The target was the lysozyme inhibitor LprI-like N-terminal domain-containing protein from Vibrio vulnificus.

Target sequence: MVNKILILLIIIYPRISYSIDNPDSPDYIANFTELSERYENEINNSKVNNVEILNAYNEYMLFLDEELNKSFLILKKKMTSENFLKLQQSQRQWILYRDMEFKLIESNWTRNNFGSSYRLSQFSYKSSVIKNRVIQLYYYANNY

Starting nanobody, numbered sequentially along the chain: EVQLVESGGGLVQAGGSLRLSCVASGITLNNGSMAWYRQPPGNERDWVATIFYRLTKYADSVKGRFTVSRDNAKNTLYLQMNSLEPEDTATYYCWDVDEDIWGQGTLVTVSS

All structures and binding outcomes described here were computed by a predictive model, not measured.

The first mutant combined p.Phe52Tyr and p.Tyr53Leu in the nanobody's CDR2. Phe52 had rested against target Met61, Asp65 and Ile130, while Tyr53 had touched target Phe102 and hydrogen-bonded to Glu106. Predicted affinity decreased sharply, and the starting nanobody remained the working design. The mutant could not be placed reliably on the target, so no contacts were available to explain the loss or assign it to either substitution.

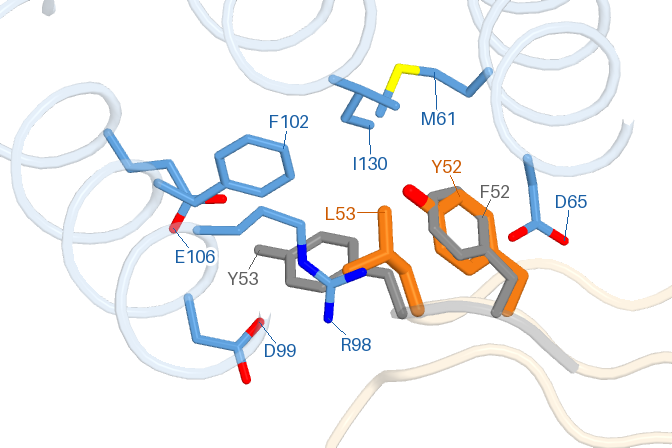
Substitutions p.Phe52Tyr and p.Tyr53Leu, with old side chains in gray, new ones in orange and target residues, including Met61, Asp65, Phe102 and Glu106, in blue. The close-ups each come from a single predicted structure, whose polar contacts are dashed; the description keeps to bonds found in a majority of the models.

In CDR3, p.Val97Ile and p.Asp98Met replaced residues that had touched target Asn69 and Gln91, respectively. Predicted binding was improved, and this mutant became the working design. Ile97 stayed against Asn69. Met98 kept the Gln91 contact, reached target Leu68, Asn69 and Phe72, and formed a backbone hydrogen bond to Gln88. A longer, uncharged side chain probably suited this partly hydrophobic patch better than aspartate, which is costly to remove from water.

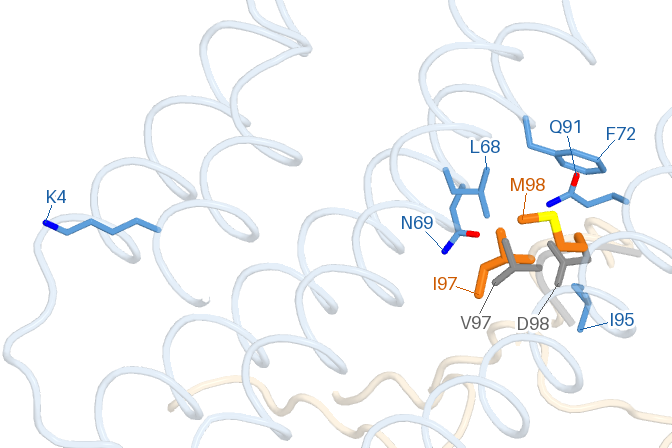
Substitutions p.Val97Ile and p.Asp98Met with target Leu68, Asn69, Phe72 and Gln91.

Next, p.Asn30Ser in CDR1 was paired with p.Met98Tyr. Asn30 had lain against target Ile95, and Met98 against target Leu68, Asn69, Phe72 and Gln91. The mutant came out ahead in the prediction, and both substitutions were carried forward. Ser30 only grazed Ile95, but Tyr98 retained the methionine's contacts while adding one with Ile95 and a hydrogen bond to Asn69. An aromatic ring with a polar tip appeared to match this mixed surface, although its effect was not isolated.

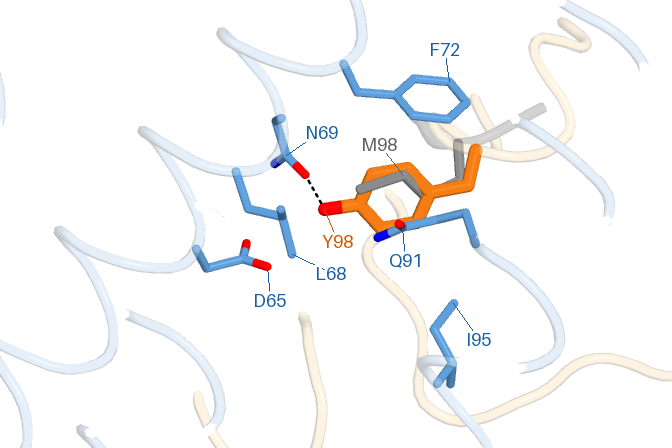
Substitution p.Met98Tyr among target Leu68, Asn69, Phe72, Gln91 and Ile95.

Another mutant carried p.Asn31Val and p.Tyr98Lys. Asn31 had hydrogen-bonded to target Asp99 and made a backbone hydrogen bond to target Arg98, while Tyr98 had covered the patch around target Phe72. Predicted binding was greatly reduced. Val31 still touched Asp99 but lost the hydrogen bonds, and Lys98 touched only target Ile95. Both substitutions plausibly contributed, since valine has no polar side-chain group and a charged lysine is a poor replacement for a ring on a partly hydrophobic surface.

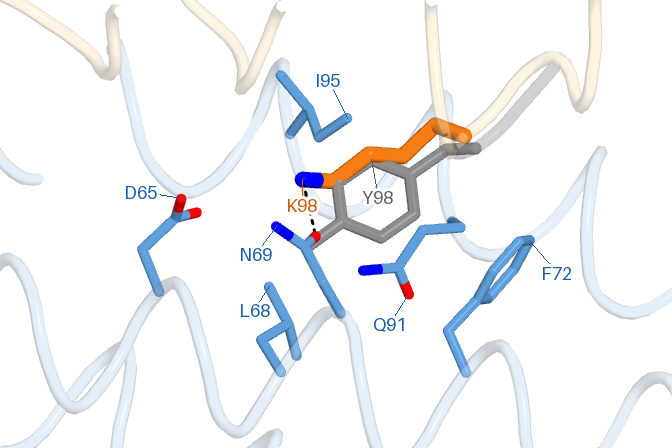
Substitution p.Tyr98Lys with target Leu68, Asn69, Phe72, Gln91 and Ile95.

The substitutions p.Ser33His and p.Lys57Asn were made together. Ser33 had hydrogen-bonded to target Asp65 and Asn69, and Lys57 had lain along target Leu62 and Glu66, forming a salt bridge with the latter. Predicted affinity decreased. His33 preserved the hydrogen bonds and pressed against Asn69, whereas Asn57 kept only the Leu62 contact. The missing salt bridge was a likely cause, though binder Trp95 also left target Leu73, and Tyr98 no longer packed against Asn69.

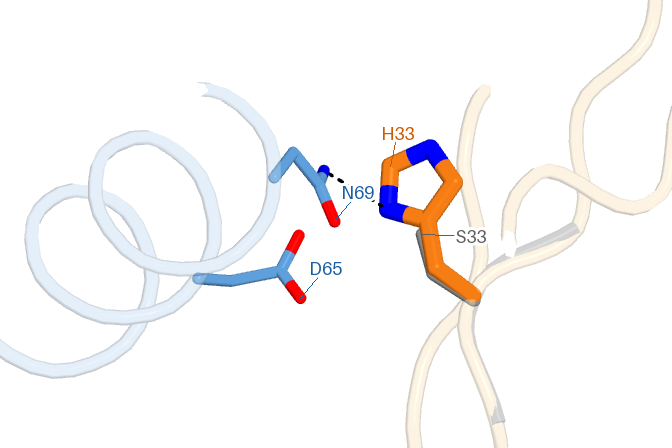
Substitution p.Ser33His with target Asp65 and Asn69, the previous nanobody overlaid on the new pose.

The pair p.Gly32Leu and p.Ile97Tyr altered a glycine that had skimmed target Ile95 and Arg98 and an isoleucine that had rested on target Asn69. This mutant came out far behind in the prediction. Leu32 met Ile95 and Tyr97 stayed on Asn69, but binder Tyr98 lost its packing against Asn69, and CDR2 contacts shifted around target Met61 and Leu62. The added bulk may have disturbed the fit of the loops.

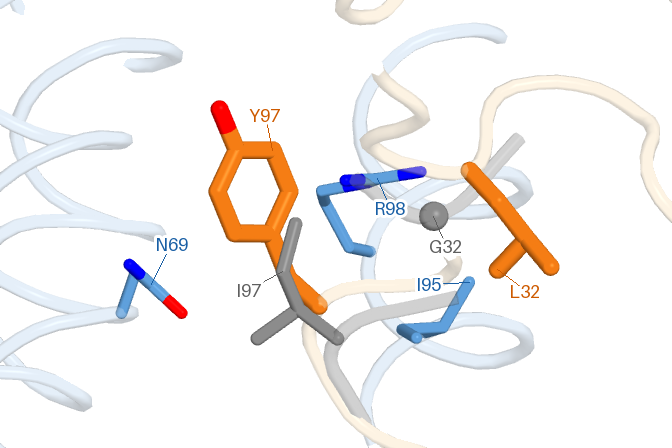
Substitutions p.Gly32Leu and p.Ile97Tyr beside target Asn69, Ile95 and Arg98.

The following mutant contained p.Thr50Leu and p.Glu99Tyr. Thr50 had made marginal contact with target Asp65, and Glu99 had formed a salt bridge with target Arg92 and a backbone hydrogen bond to Gln88. The combination was predicted to impair binding. Leu50 remained peripheral, while Tyr99 kept the backbone bond and lay against Arg92. Contact from a neutral ring probably did not make up for the lost charge pairing.

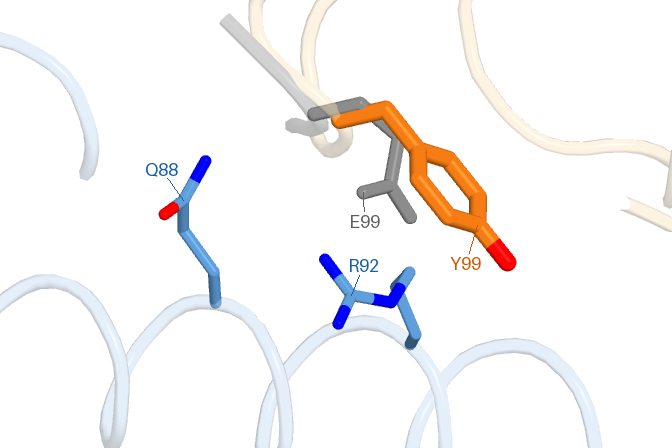
Substitution p.Glu99Tyr with target Gln88 and Arg92.

With p.Ser33Gln and p.Thr56Asn, the serine that had hydrogen-bonded to target Asp65 and Asn69 was exchanged alongside a threonine that had just brushed target Leu62. A large decrease in predicted affinity followed. Gln33 kept the hydrogen bonds and packed against Asn69, and Asn56 stayed marginal. However, binder Phe52 lost contact with target Met61 and Leu62, and Tyr98 ceased packing against Asn69. As with histidine, a larger residue at position 33 may have kept its own bonds at its neighbors' expense.

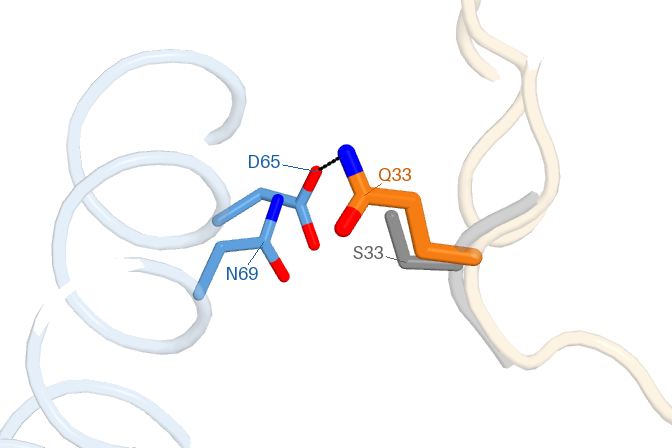
Substitution p.Ser33Gln beside target Asp65 and Asn69.

Adjacent acidic residues in CDR3 were changed by p.Glu99Lys and p.Asp100Leu. They had formed salt bridges with target Arg92 and Lys76, respectively. Predicted binding was strongly reduced. Lys99 made only faint contact with target Gln88, while Leu100 settled against target Phe72, Lys76 and Phe84. The new hydrophobic contacts apparently could not offset losing the salt bridges and bringing a positive charge toward this basic part of the target.

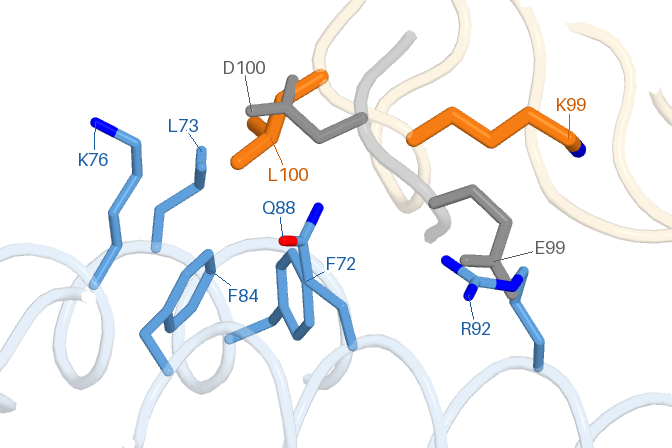
Substitutions p.Glu99Lys and p.Asp100Leu with target Phe72, Lys76, Phe84, Gln88 and Arg92.

The substitution p.Trp95Phe was then combined with the reversion p.Ile97Val. Trp95 had touched target Leu73, and Ile97 target Asn69. Predicted binding was essentially unchanged, and the working design was kept. Phe95 had no persistent contact with the target, while Val97 still met Asn69. This suggested that the tryptophan's contact with Leu73 mattered little, and that the earlier gain from p.Val97Ile with p.Asp98Met had come mostly from position 98.

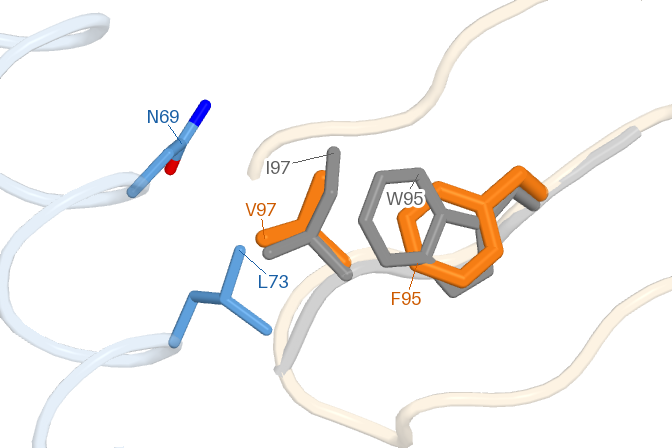
Substitutions p.Trp95Phe and p.Ile97Val with target Asn69 and Leu73.

Aromatic residues were exchanged for aliphatic ones in p.Phe52Leu and p.Trp95Val. Phe52 had contacted target Met61, Leu62 and Asp65, and Trp95 target Leu73. The prediction put this mutant far behind the working design. Leu52 retained only Asp65, and Val95 made no lasting contact. Hydrogen bonds from binder Ser33 to target Asp65 and from binder Tyr53 to target Glu106 also disappeared. Because losing the Trp95 contact had been tolerated, removal of the ring at position 52 seemed the likelier cause, although valine might also have supported CDR3 poorly.

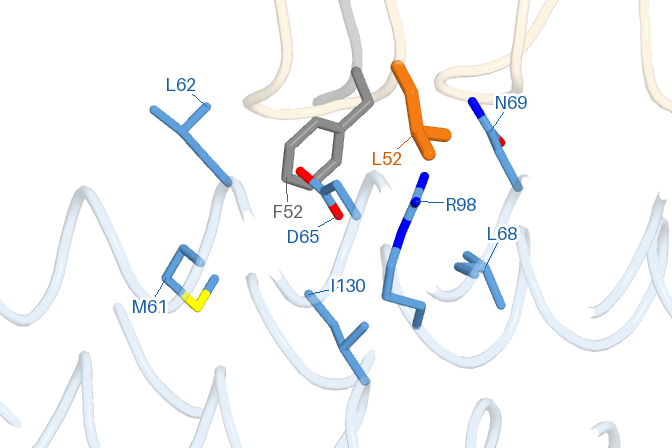
Substitution p.Phe52Leu with target Met61, Leu62, Asp65 and Ile130.

In CDR2, p.Phe52Tyr and p.Tyr53Phe moved a hydroxyl group from one ring to the next. Phe52 had lain against target Met61, Leu62 and Asp65, while Tyr53 had touched target Phe102 and hydrogen-bonded to Glu106. Predicted affinity increased, and both substitutions entered the working design. Tyr52 contacted target Leu62, Asp65 and Glu66, and Phe53 contacted target Arg98, Asp99 and Phe102. Binder Leu55 also gained target Leu62, and binder Ile97 target Leu73. Better packing may have outweighed the loss of the Glu106 hydrogen bond and of that between binder Ser33 and Asp65. Tyr52 had also appeared in the first mutant, which pointed to Leu53 as the problem there, although the backgrounds differed.

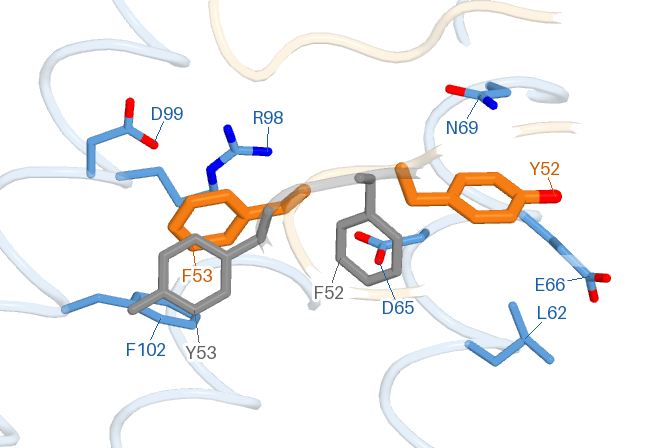
Substitutions p.Phe52Tyr and p.Tyr53Phe with target Leu62, Asp65, Glu66, Arg98, Asp99 and Phe102.

The next mutant bore p.Tyr52Glu and p.Glu99Asp. Tyr52 had rested on target Leu62, Asp65 and Glu66, and Glu99 had engaged target Gln88 and Arg92. These substitutions were predicted to impair binding severely. Glu52 formed a salt bridge with target Arg98 but sat close to the negatively charged Asp65 and lost Leu62 and Glu66. Asp99 kept the backbone hydrogen bond and salt bridge, though it no longer packed against Arg92. Charge repulsion and loss of the ring at position 52 offered the most plausible explanation.

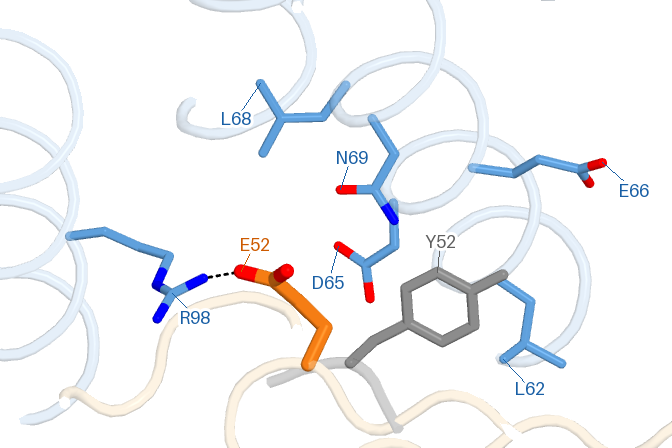
Substitution p.Tyr52Glu among target Leu62, Asp65, Glu66 and Arg98.

The substitutions p.Ser33Ala and p.Phe53Asn replaced a serine hydrogen-bonded to target Asn69 and a ring lying against target Arg98, Asp99 and Phe102. Predicted binding was reduced. Ala33 scarcely reached Asn69, and Asn53 contacted only Arg98. The missing hydroxyl, the loss of aromatic packing against Phe102, or both could have been responsible.

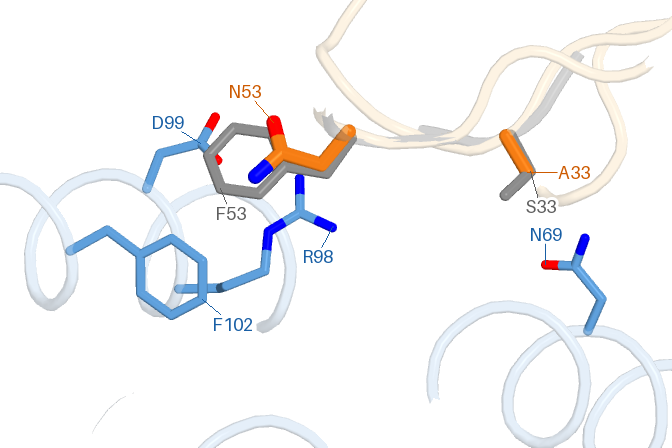
Substitutions p.Ser33Ala and p.Phe53Asn with target Asn69, Arg98, Asp99 and Phe102.

A further mutant joined p.Asn31His to the reversion p.Tyr52Phe. Asn31 had hydrogen-bonded with target Arg98 and Asp99, and Tyr52 had touched target Leu62, Asp65 and Glu66. Predicted affinity decreased steeply. His31 kept the hydrogen bonds and met target Ile95 and Leu96, while Phe52 returned to target Met61, Asp65 and Ile130. Elsewhere, binder Phe53 lost contact with Asp99, and binder Arg54 lost its salt bridge to target Glu106. Since Phe52 had been accommodated in earlier working designs, the larger histidine may have displaced CDR2, but the two effects were not separated.

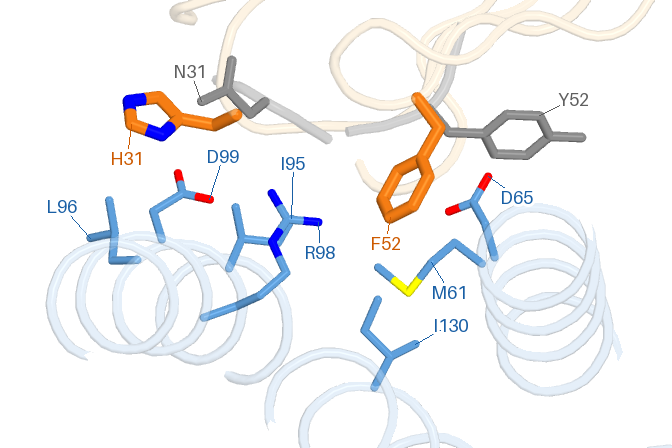
Substitutions p.Asn31His and p.Tyr52Phe with target Met61, Asp65, Ile95, Leu96, Arg98 and Asp99.

The reversion p.Phe53Tyr was tested with p.Arg54Gly. Phe53 had contacted target Arg98, Asp99 and Phe102, and Arg54 had formed a salt bridge with target Glu106 while lying near the positively charged target Lys126. The mutant came out behind in the prediction. Tyr53 reproduced the phenylalanine's contacts, whereas Gly54 had no stable partner. The salt bridge therefore seemed worth more than relief from repulsion by Lys126, though glycine could also have loosened the loop.

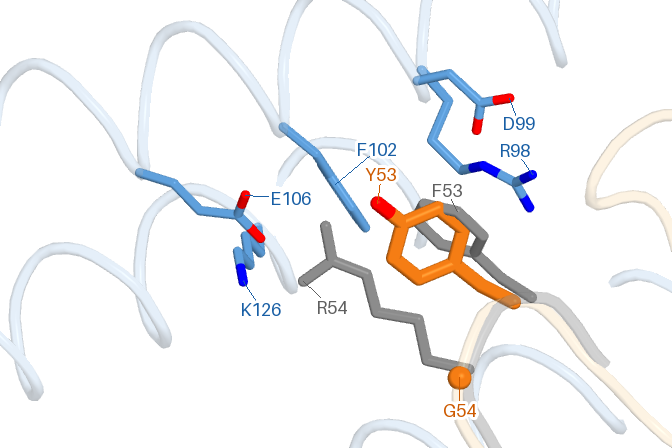
Substitutions p.Phe53Tyr and p.Arg54Gly with target Arg98, Asp99, Phe102, Glu106 and Lys126.

Another pairing was p.Phe53Arg with p.Glu99Asp. Phe53 had rested on target Arg98, Asp99 and Phe102, and Glu99 had engaged target Gln88 and Arg92. Predicted binding was much reduced. Arg53 lost the ring's packing and placed a positive charge near Arg98, and neighboring Arg54 lost its salt bridge to target Glu106. Asp99 again preserved the polar interactions, so position 53 was the likelier source of the decrease, although a cost from the shorter acid could not be excluded.

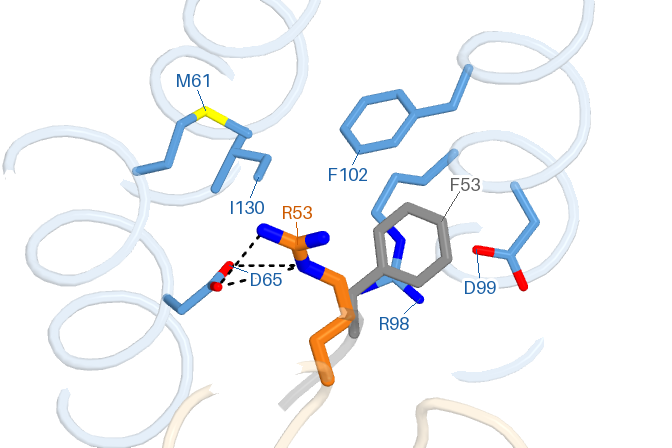
Substitution p.Phe53Arg beside target Arg98, Asp99 and Phe102.

The best design overall carried p.Asn30Ser, p.Phe52Tyr, p.Tyr53Phe, p.Val97Ile and p.Asp98Tyr. It came out far ahead of the starting nanobody in the prediction, with a confidently modelled interface.

Final nanobody sequence: EVQLVESGGGLVQAGGSLRLSCVASGITLSNGSMAWYRQPPGNERDWVATIYFRLTKYADSVKGRFTVSRDNAKNTLYLQMNSLEPEDTATYYCWDIYEDIWGQGTLVTVSS

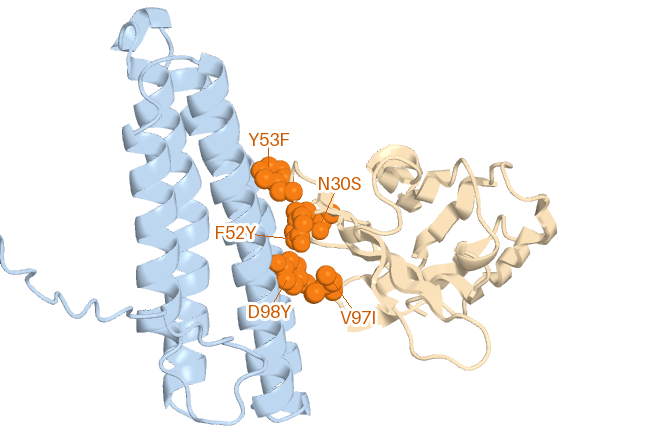
The whole final complex, with the target in pale blue, the nanobody in pale orange and side chains that differ from the start as orange spheres.

Taken together, the predictions favored aromatic residues at binder positions 52, 53 and 98, surrounded by polar and charged contacts. Because substitutions were made in pairs, the preferences of single positions remained inferences. Tyrosine was favored at 98, where it spanned target Leu68, Phe72, Gln91 and Ile95 and hydrogen-bonded to Asn69. In CDR2, the preferred combination was Tyr52 against target Leu62, Asp65 and Glu66 with Phe53 against target Arg98, Asp99 and Phe102.

The predictions also favored complementary charges, with binder Arg54 and Lys57 facing target Glu106 and Glu66, and binder Glu99 and Asp100 facing target Arg92 and Lys76. In CDR1, they preferred compact hydrogen-bonding residues on either side of Gly32: Asn31 for target Asp99 and Ser33 for target Asn69. Binder position 95 tolerated tryptophan or phenylalanine, and 97 valine or isoleucine. The changes to avoid, as predicted, were added bulk at binder positions 31 to 33 or 97, charged or smaller nonaromatic replacements for the rings at 52, 53 and 98, and removal of salt bridges, even in exchange for new hydrophobic contact.